The target was a bacterial levodione reductase.

Target sequence: MKIDFTGKVALITGAGSGMGLATAEAFLDAGASVVLSGNNYESIKEQADRLSAKGKTLALKCDVSNEQEVKALIENTVKEFGRIDAAYNNAGIMPPFAEIAEADTEDFISVHDVNLKGVWLCVKYQVQQMLKQGSGTIVNCASMGAIDGVAGRTIYCSTKHGVVGITKSAALEYASKGIRINAVCPGVIDTPMVSTMLTGEADVLNALINQVPIKRLGRADEIAQAVLWLSSEASSFVVGHSLVVDGGITIQ

Starting nanobody, numbered sequentially along the chain: QVQLVESGGALVQPGGSLRLSCAASGRTSNIYGTRWYRQAPGKEREWVAYINSKGSTILYEDSVKGRFTISRDDARNTVYLQMNSLKPEDTAVYYCAAKVDYGLIGKTYWGQGTQVTVSS

The two are predicted to dock like this:
Amino acid sequence: MKIDFTGKVALITGAGSGMGLATAEAFLDAGASVVLSGNNYESIKEQADRLSAKGKTLALKCDVSNEQEVKALIENTVKEFGRIDAAYNNAGIMPPFAEIAEADTEDFISVHDVNLKGVWLCVKYQVQQMLKQGSGTIVNCASMGAIDGVAGRTIYCSTKHGVVGITKSAALEYASKGIRINAVCPGVIDTPMVSTMLTGEADVLNALINQVPIKRLGRADEIAQAVLWLSSEASSFVVGHSLVVDGGITIQ
Amino acid sequence: QVQLVESGGALVQPGGSLRLSCAASGRTSNIYGTRWYRQAPGKEREWVAYINSKGSTILYEDSVKGRFTISRDDARNTVYLQMNSLKPEDTAVYYCAAKVDYGLIGKTYWGQGTQVTVSS
């Protein structure tokens, strides 16, 4: 069953690669106009130009940790397309692996600014626009680390648990006003960063795969389809939900 | 993969000094921390000192504080352990271990060790 976004506008952060890029492509395949946003303008411009064969695209530079840049992102999206129907807040970073006693406080600060403050800022300005429209959907990218703890990942997991908190609280405020806010919680997804990191490390890769009940890494398009569903009328009764897409890793 | 080679172990008299080196090769860019351990004959391996990849967190086991100093030289991919005021109880094989970040999991790589003997 194909979800239809003809005439709709989708805004994606962290859209230069991985799950963000796959989701941008999935919205275009569904008929949407798409704004691709990221911190590296050249990277997102390249992808927006490549994807313009599928539909209308716009590349906008935005560091989501910067409030003025987030405000400008929303304003410029509306200037180009007149509205925002769906948003996917996917921008995020991963600090180095570290036990809490050995972790660097500067990594706490920088990851918090992107993964938590950045999502909060995006939701703030997306909701301000969607209130003017009387409609809209927001999907926040959390993680399996928003559900379970992961040893060595206290900084990352705290931000992703916080994203679920933002999702629930904001969803309650605006559900009666035609705005639905949900989260997706990906497991381990095969992206260029993951495949590059694990090249030549077959024992590490096999150990990781063996932890996942489905016995493989997820694909970015599998997350993208969950985001499309949460952004569509097919999920109209889903409010403040954290949808886990992880191949079973968190239910063990 | 990461390979670690320790060097600098020797026989020294009590009160003497040594500097151990832990040279890393291979895919060293993902090392997020390096530790020194030691293992005396008939005993379990014990932690001695730690330095993270930024050099912003440095930790010591209590019995070596003030006598040992861990440091790093990023240009040579080498971590050092300067050992001063050596005592017979410091006699051990000294190992370095590098912790490497693979995303959701970490892996520890070990060197083969270097012998330090403090003999009265």
């Amino acid at each position: 069953m194909k979800i239809d976004f003809t005439g709709k506008v989708a805004l994606i952060t962290g859209a230069g690669s991985g799950m963000g890029l796959a989701t941008a492509e999935a919205f275009l395949d569904a008929g949407a106009s798409v704004v691709l946003s990221g911190n590296n303008y050249e990277s997102i411009k390249e992808q927006a130009d490549r994807l313009s064969a599928k539909g209308k695209t716009l590349a906008l530079k935005c560091d989501v940790s910067n409030e003025q840049e987030v405000k400008a992102l929303i304003e410029n999206t509306v200037k180009e397309f007149g509205r925002i129907d769906a948003a996917y807040n996917n921008a995020g970073i991963m600090p180095p692996f570290a036990e809490i006693a050995e972790a660097d406080t500067e990594d706490f600060i920088s990851v918090h600014d992107v993964n938590l403050k950045g999502v909060w800022l995006c939701v703030k300005y997306q909701v301000q626009q969607m209130l003017k429209q009387g409609s809209g959907t927001i999907v926040n990218c959390a993680s399996m680390g928003a559900i379970d703890g992961v040893a060595g990942r206290t900084i990352y997991c705290s931000t992703k648990h916080g994203v679920v908190g933002i999702t629930k609280s904001a969803a309650l405020e605006y559900a009666s006003k035609g705005i639905r806010i949900n989260a997706v919680c990906p497991g381990v997804i095969d992206t260029p960063m993951v495949s590059t990191m694990l090249t030549g490390e077959a024992d590490v890769l096999n150990a990781l795969i063996n932890q996942v009940p489905i016995k493989r890494l997820g694909r970015a398009d599998e997350i993208a389809q969950a985001v499309l569903w949460l952004s569509s009328e097919a999920s109209s009764f889903v409010v403040g939900h954290s949808l886990v897409v992880d191949g079973g890793i968190t239910i063990q | 993969q990461v390979q670690l080679v320790e060097s600098g172990g020797a026989l020294v008299q009590p009160g003497g000094s040594l500097r151990l080196s832990c040279a890393a090769s291979g895919r060293t860019s993902n090392i997020y921390g390096t530790r020194w351990y030691r293992q005396a004959p008939g005993k379990e391996r014990e932690w001695v000192a730690y330095i993270n990849s930024k050099g912003s967190t440095i930790l010591y086991e209590d019995s070596v504080k003030g006598r040992f100093t861990i440091s790093r030289d990023d240009a040579r991919n080498t971590v050092y352990l300067q050992m001063n005021s050596l005592k017979p109880e410091d006699t051990a094989v000294y190992y370095c271990a590098a912790k490497v970040d693979y995303g959701l999991i970490g892996k520890t790589y070990w060197g083969q060790g270097t012998q330090v003997t403090v003999s009265s």

All structures and effects on binding were computed, so they are plausible estimates and not measurements.

The first design made the replacement D101->I in the binder's CDR3. D101 had formed a salt bridge with target R153, lain against target F97 and hydrogen-bonded to its backbone. On this prediction, the replacement would make binding weaker. The complex could not be placed reliably, probably because isoleucine could supply neither polar interaction.

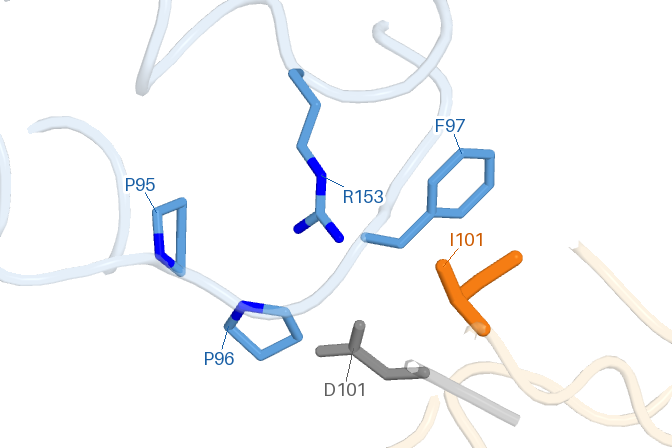
D101->I, with the old side chain gray, the new one orange and target P95, P96, F97 and R153 blue. Each close-up shows one of several predicted models, with close polar atoms joined by dashes; the text follows the consensus of the predictions, so the two can differ.

T57->N changed a CDR2 residue that rested against target E102. The design was predicted to bind no differently. N57 hydrogen-bonded to the E102 backbone while binder Y102 lost contact with target M197, apparently with no net gain.

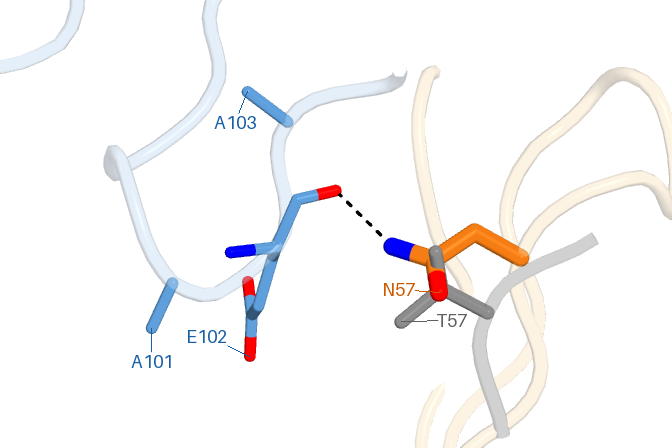
T57->N beside target A101, E102 and A103.

L59->F enlarged a CDR2 residue that only grazed target A101 and E102. As modelled, it made the binder neither tighter nor looser. The ring settled against E102, but an acidic residue presumably offered it little.

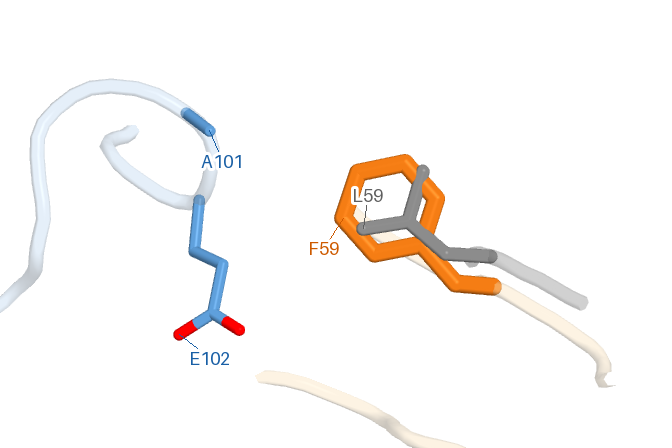
L59->F beside target A101 and E102.

Y32->W + G106->Q altered a CDR1 tyrosine lying on target F97 and A98 and a CDR3 glycine at the edge of F97. With both included, the binder was expected to track the current lead, still the starting sequence, closely. W32 kept both contacts and Q106 leaned on F97, though their separate effects were unresolved.

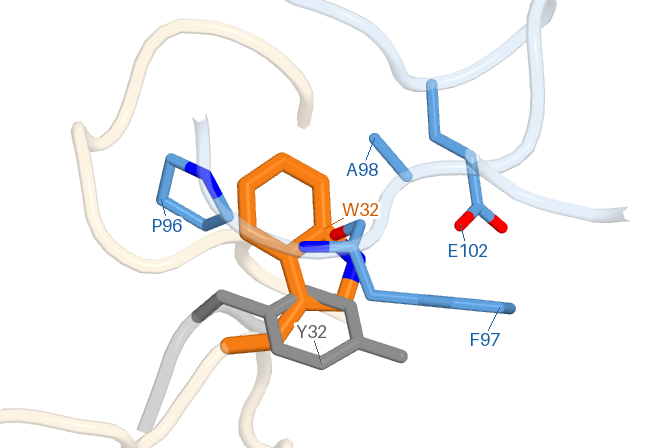
Y32->W with target P96, F97, A98 and E102.

K99->A removed a CDR3 lysine that formed a salt bridge with target E99. It was predicted to be neutral for binding. A99 had no lasting contact with the target, suggesting that the bridge had been worth little overall.

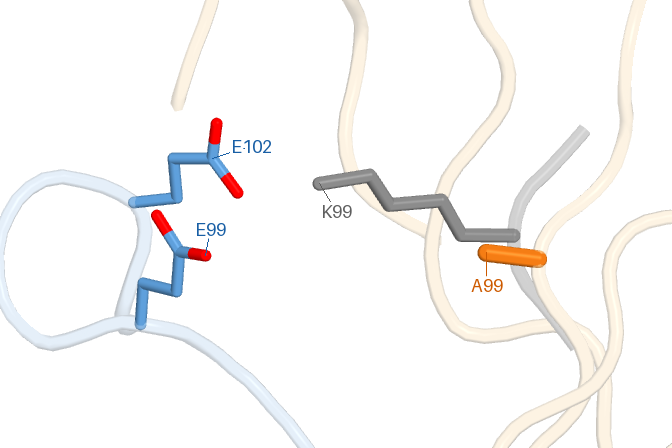
K99->A near target E99 and E102.

I105->Y replaced a CDR3 residue lying against target V204. When it was introduced, modelled binding was essentially unchanged. Y105 still met V204, and binder Y102 lost target M197. The larger ring seemed to find nothing extra to hold.

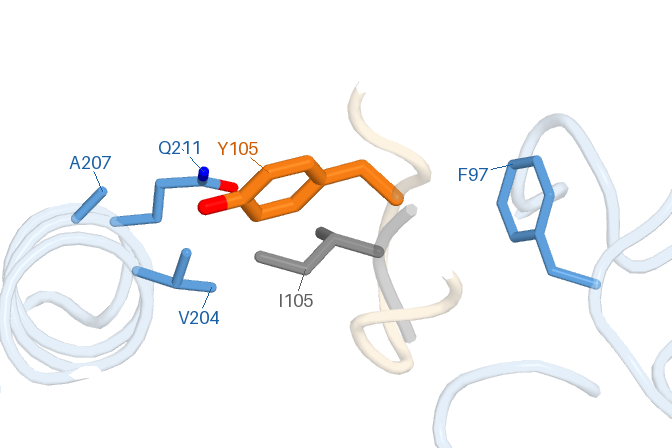
I105->Y with target F97, V204, A207 and Q211.

K99->G returned to the binder lysine paired with target E99. The prediction was for stronger binding, and this design became the current lead. G99 made no lasting target contact and binder L104 lost target V188, so the contacts did not explain the gain. Since alanine had been neutral, glycine's backbone freedom may have mattered more than removal of the charge.

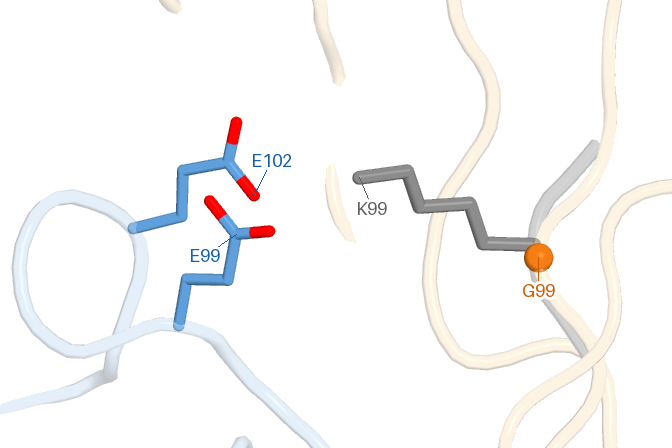
K99->G near target E99 and E102.

G106->A added a methyl group to the CDR3 glycine that skimmed target F97. The design was predicted to bind better and became the current lead, with G99 retained. A106 sat against F97, plausibly filling a small nonpolar gap. Glutamine had also reached that ring without a gain, but it was larger, polar and tested in a different background.

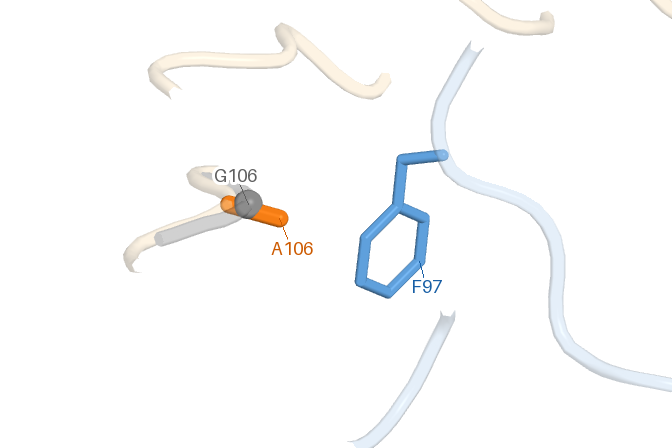
G106->A beside target F97.

T57->N was tried again in the current lead, where the threonine still lay against target E102. The binder was expected to be no tighter and no looser. The hydrogen bond to the E102 backbone reappeared, and binder L59 also met E102. The bond may simply have replaced one to water.

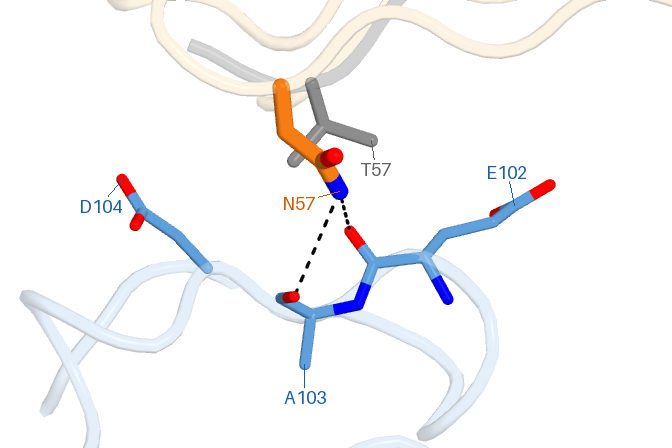
T57->N with target E102, A103 and D104.

Y50->R + N52->E changed two CDR2 residues, the first resting on target E102 and the second just reaching target D104. With this pair, the binder was expected to fall far short of the current lead. R50 kept the contact and added a salt bridge to E102, E52 brushed that same glutamate, and binder R27 stopped lying against target T199. A new carboxylate beside an acidic patch was a plausible cause, although neither replacement was isolated.

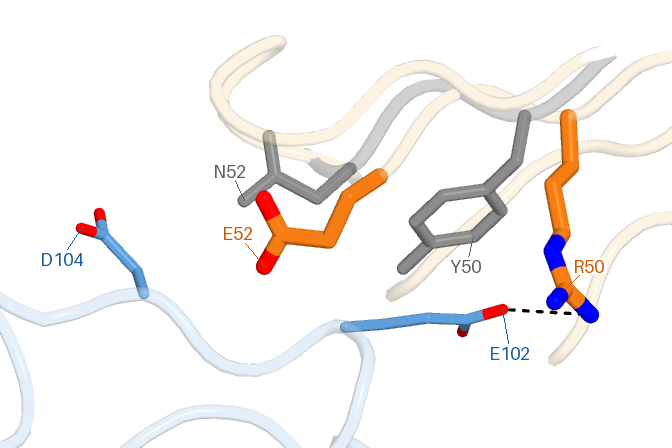
Y50->R + N52->E near target E102 and D104.

T57->S + A106->S put serines at binder positions touching target E102 and F97, respectively. Together they were predicted to be neutral for binding. S57 hydrogen-bonded to the E102 backbone, binder L59 gained contact with E102, and S106 stayed against F97. Serine was perhaps close enough in size to stand in at both sites.

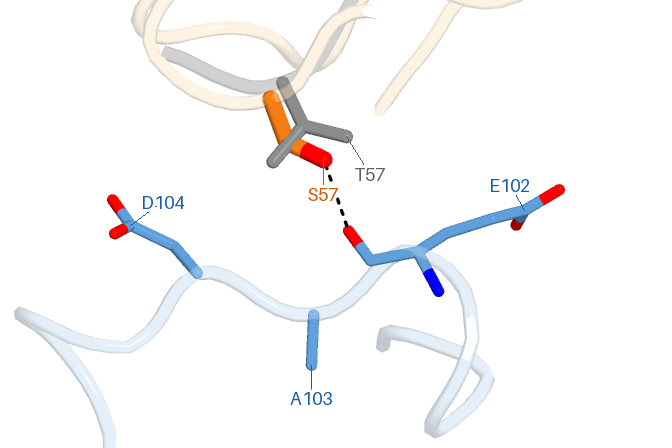
T57->S with target E102, A103 and D104.

N30->L + L104->Y changed a CDR1 residue that grazed target M197 and a CDR3 leucine that, in the current lead, lay among target M144, V150, V188 and L208. When the pair was introduced, computed binding improved, and both were carried forward. L30 still only grazed M197, whereas Y104 met M144, V188, V194 and L208.

Binder R27 shifted its packing from target T199 to M197 and gained a salt bridge with target E201, while binder I105 eased away from target A207 and L208. Fuller occupation of the hydrophobic pocket by tyrosine was a reasonable explanation, but the CDR1 changes could also have contributed.

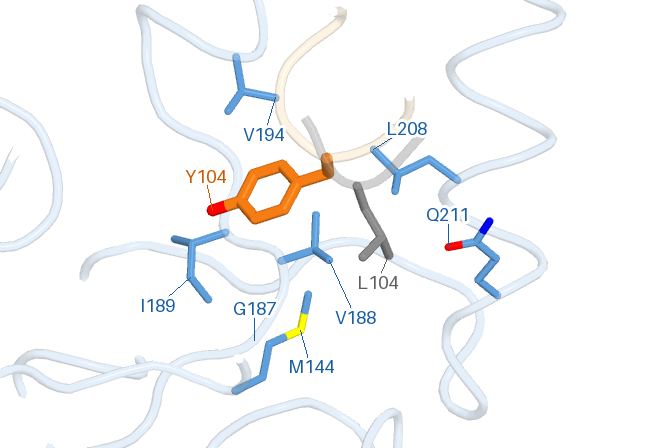
L104->Y among target M144, V188, V194 and L208.

D101->E + Y104->F lengthened the binder aspartate that held target F97 and R153, and removed the hydroxyl from the tyrosine among target M144, V188, V194 and L208. On this prediction, the pair would weaken binding. E101 kept the aspartate's interactions and added target P96, but F104 moved to target M94, V150 and Y156. Binder R27 lost its packing against target M197, which binder Y102 picked up. Either the relocated ring or strain from the longer acid could have been responsible.

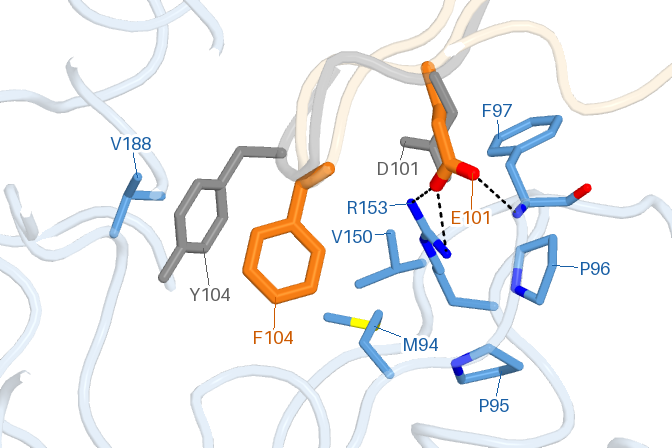
D101->E + Y104->F with target M94, P96, F97, V150 and R153.

I105->S shrank a CDR3 residue that by then only skimmed target V204, A207 and Q211. The design was predicted to bind the target no differently. S105 lightly brushed target R153 and V204. Taken with the earlier tyrosine, this suggested a tolerant position at the rim.

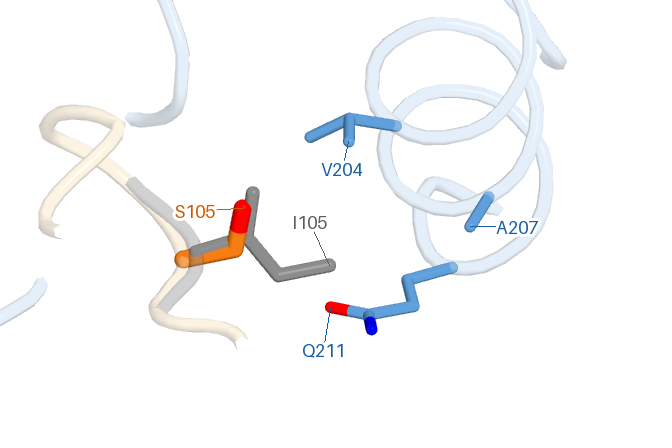
I105->S near target V204, A207 and Q211.

Y50->R + Y104->D replaced the binder tyrosines on target E102 and in the hydrophobic pocket. As modelled, the pair made a looser binder than the current lead. R50 formed salt bridges with target E99 and E102, binder R35 gained one with E99, and binder N52 and T57 hydrogen-bonded to the E102 backbone. However, binder D104 kept only target V188 and L208, and binder R27 lost its bridge to target E201. Placing a charge among nonpolar residues may have outweighed the polar gains, though R50 could not be cleared of blame.

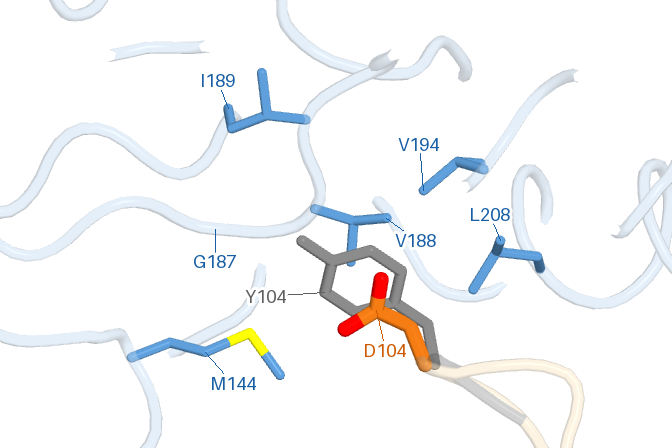
Y104->D among target M144, V188, V194 and L208.

Y32->D + K54->I changed the CDR1 tyrosine on target F97 and a CDR2 lysine that formed salt bridges with target D104 and D107. With both included, the binder was expected to underperform the current lead by a wide margin. No dependable arrangement of the complex emerged. Losing an aromatic contact and two salt bridges, while adding negative charge near an acidic surface, probably undermined this side of the interface.

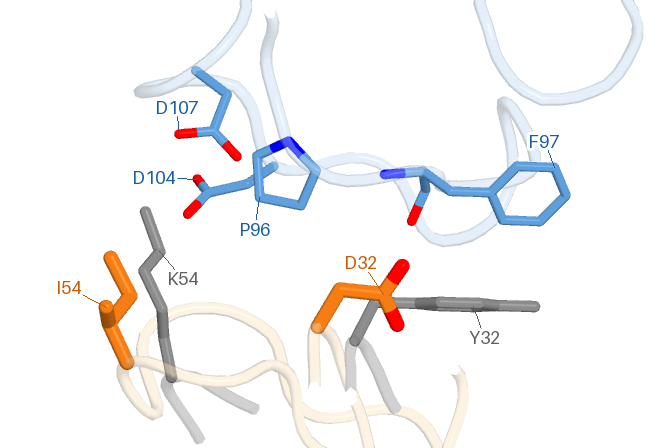
Y32->D + K54->I with target P96, F97, D104 and D107.

Y32->R replaced only the binder tyrosine on target F97. It was predicted to be highly detrimental to binding. R32 lay against target P96 instead, and binder R27 lost its packing on target M197, while binder I105 regained target A207 and L208. As the design containing W32 had been tolerated, F97 appeared to need an aromatic partner here.

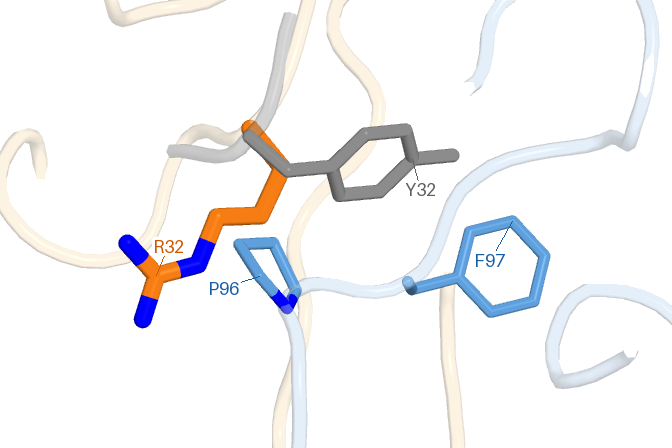
Y32->R beside target P96 and F97.

The best design overall carried N30->L + K99->G + L104->Y + G106->A. It was predicted to bind far better than the starting nanobody, with moderate confidence in the modelled interface.

Final sequence: QVQLVESGGALVQPGGSLRLSCAASGRTSLIYGTRWYRQAPGKEREWVAYINSKGSTILYEDSVKGRFTISRDDARNTVYLQMNSLKPEDTAVYYCAAGVDYGYIAKTYWGQGTQVTVSS

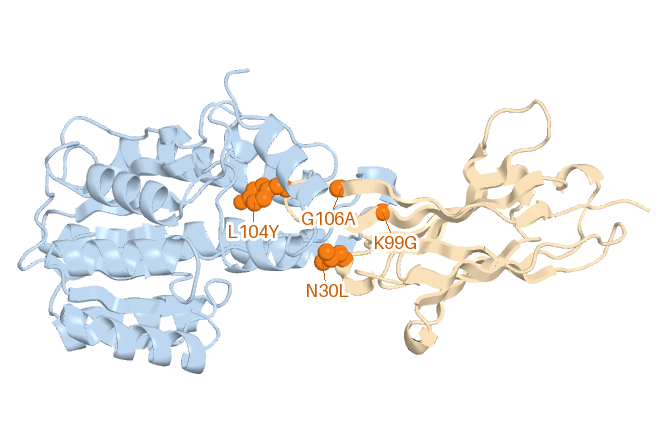
The final complex, with the target pale blue, the binder pale orange and the side chains that differ from the start as orange spheres.

The predictions favored a binder that surrounded target F97 with an aromatic ring at position 32, a small side chain such as alanine at 106, and an aspartate at 101 that also paired with target R153. They favored glycine at binder position 99 and, tested together with L30, tyrosine at 104 in the pocket of target M144, V188, V194 and L208. The best design retained binder R35, Y50 and K54 against the acidic patch of target E102, D104 and D107. Binder R27 and Y102 held the region around target E201, though these two and R35 were never varied.

Binder positions 57, 59 and 105 tolerated the replacements tried, without predicted benefit. The predictions disfavored isoleucine at 101 and designs with a charge at 32. They also disfavored the combinations that put glutamate at 101, phenylalanine or aspartate at 104, arginine at 50, glutamate at 52 or isoleucine at 54, even when new salt bridges appeared.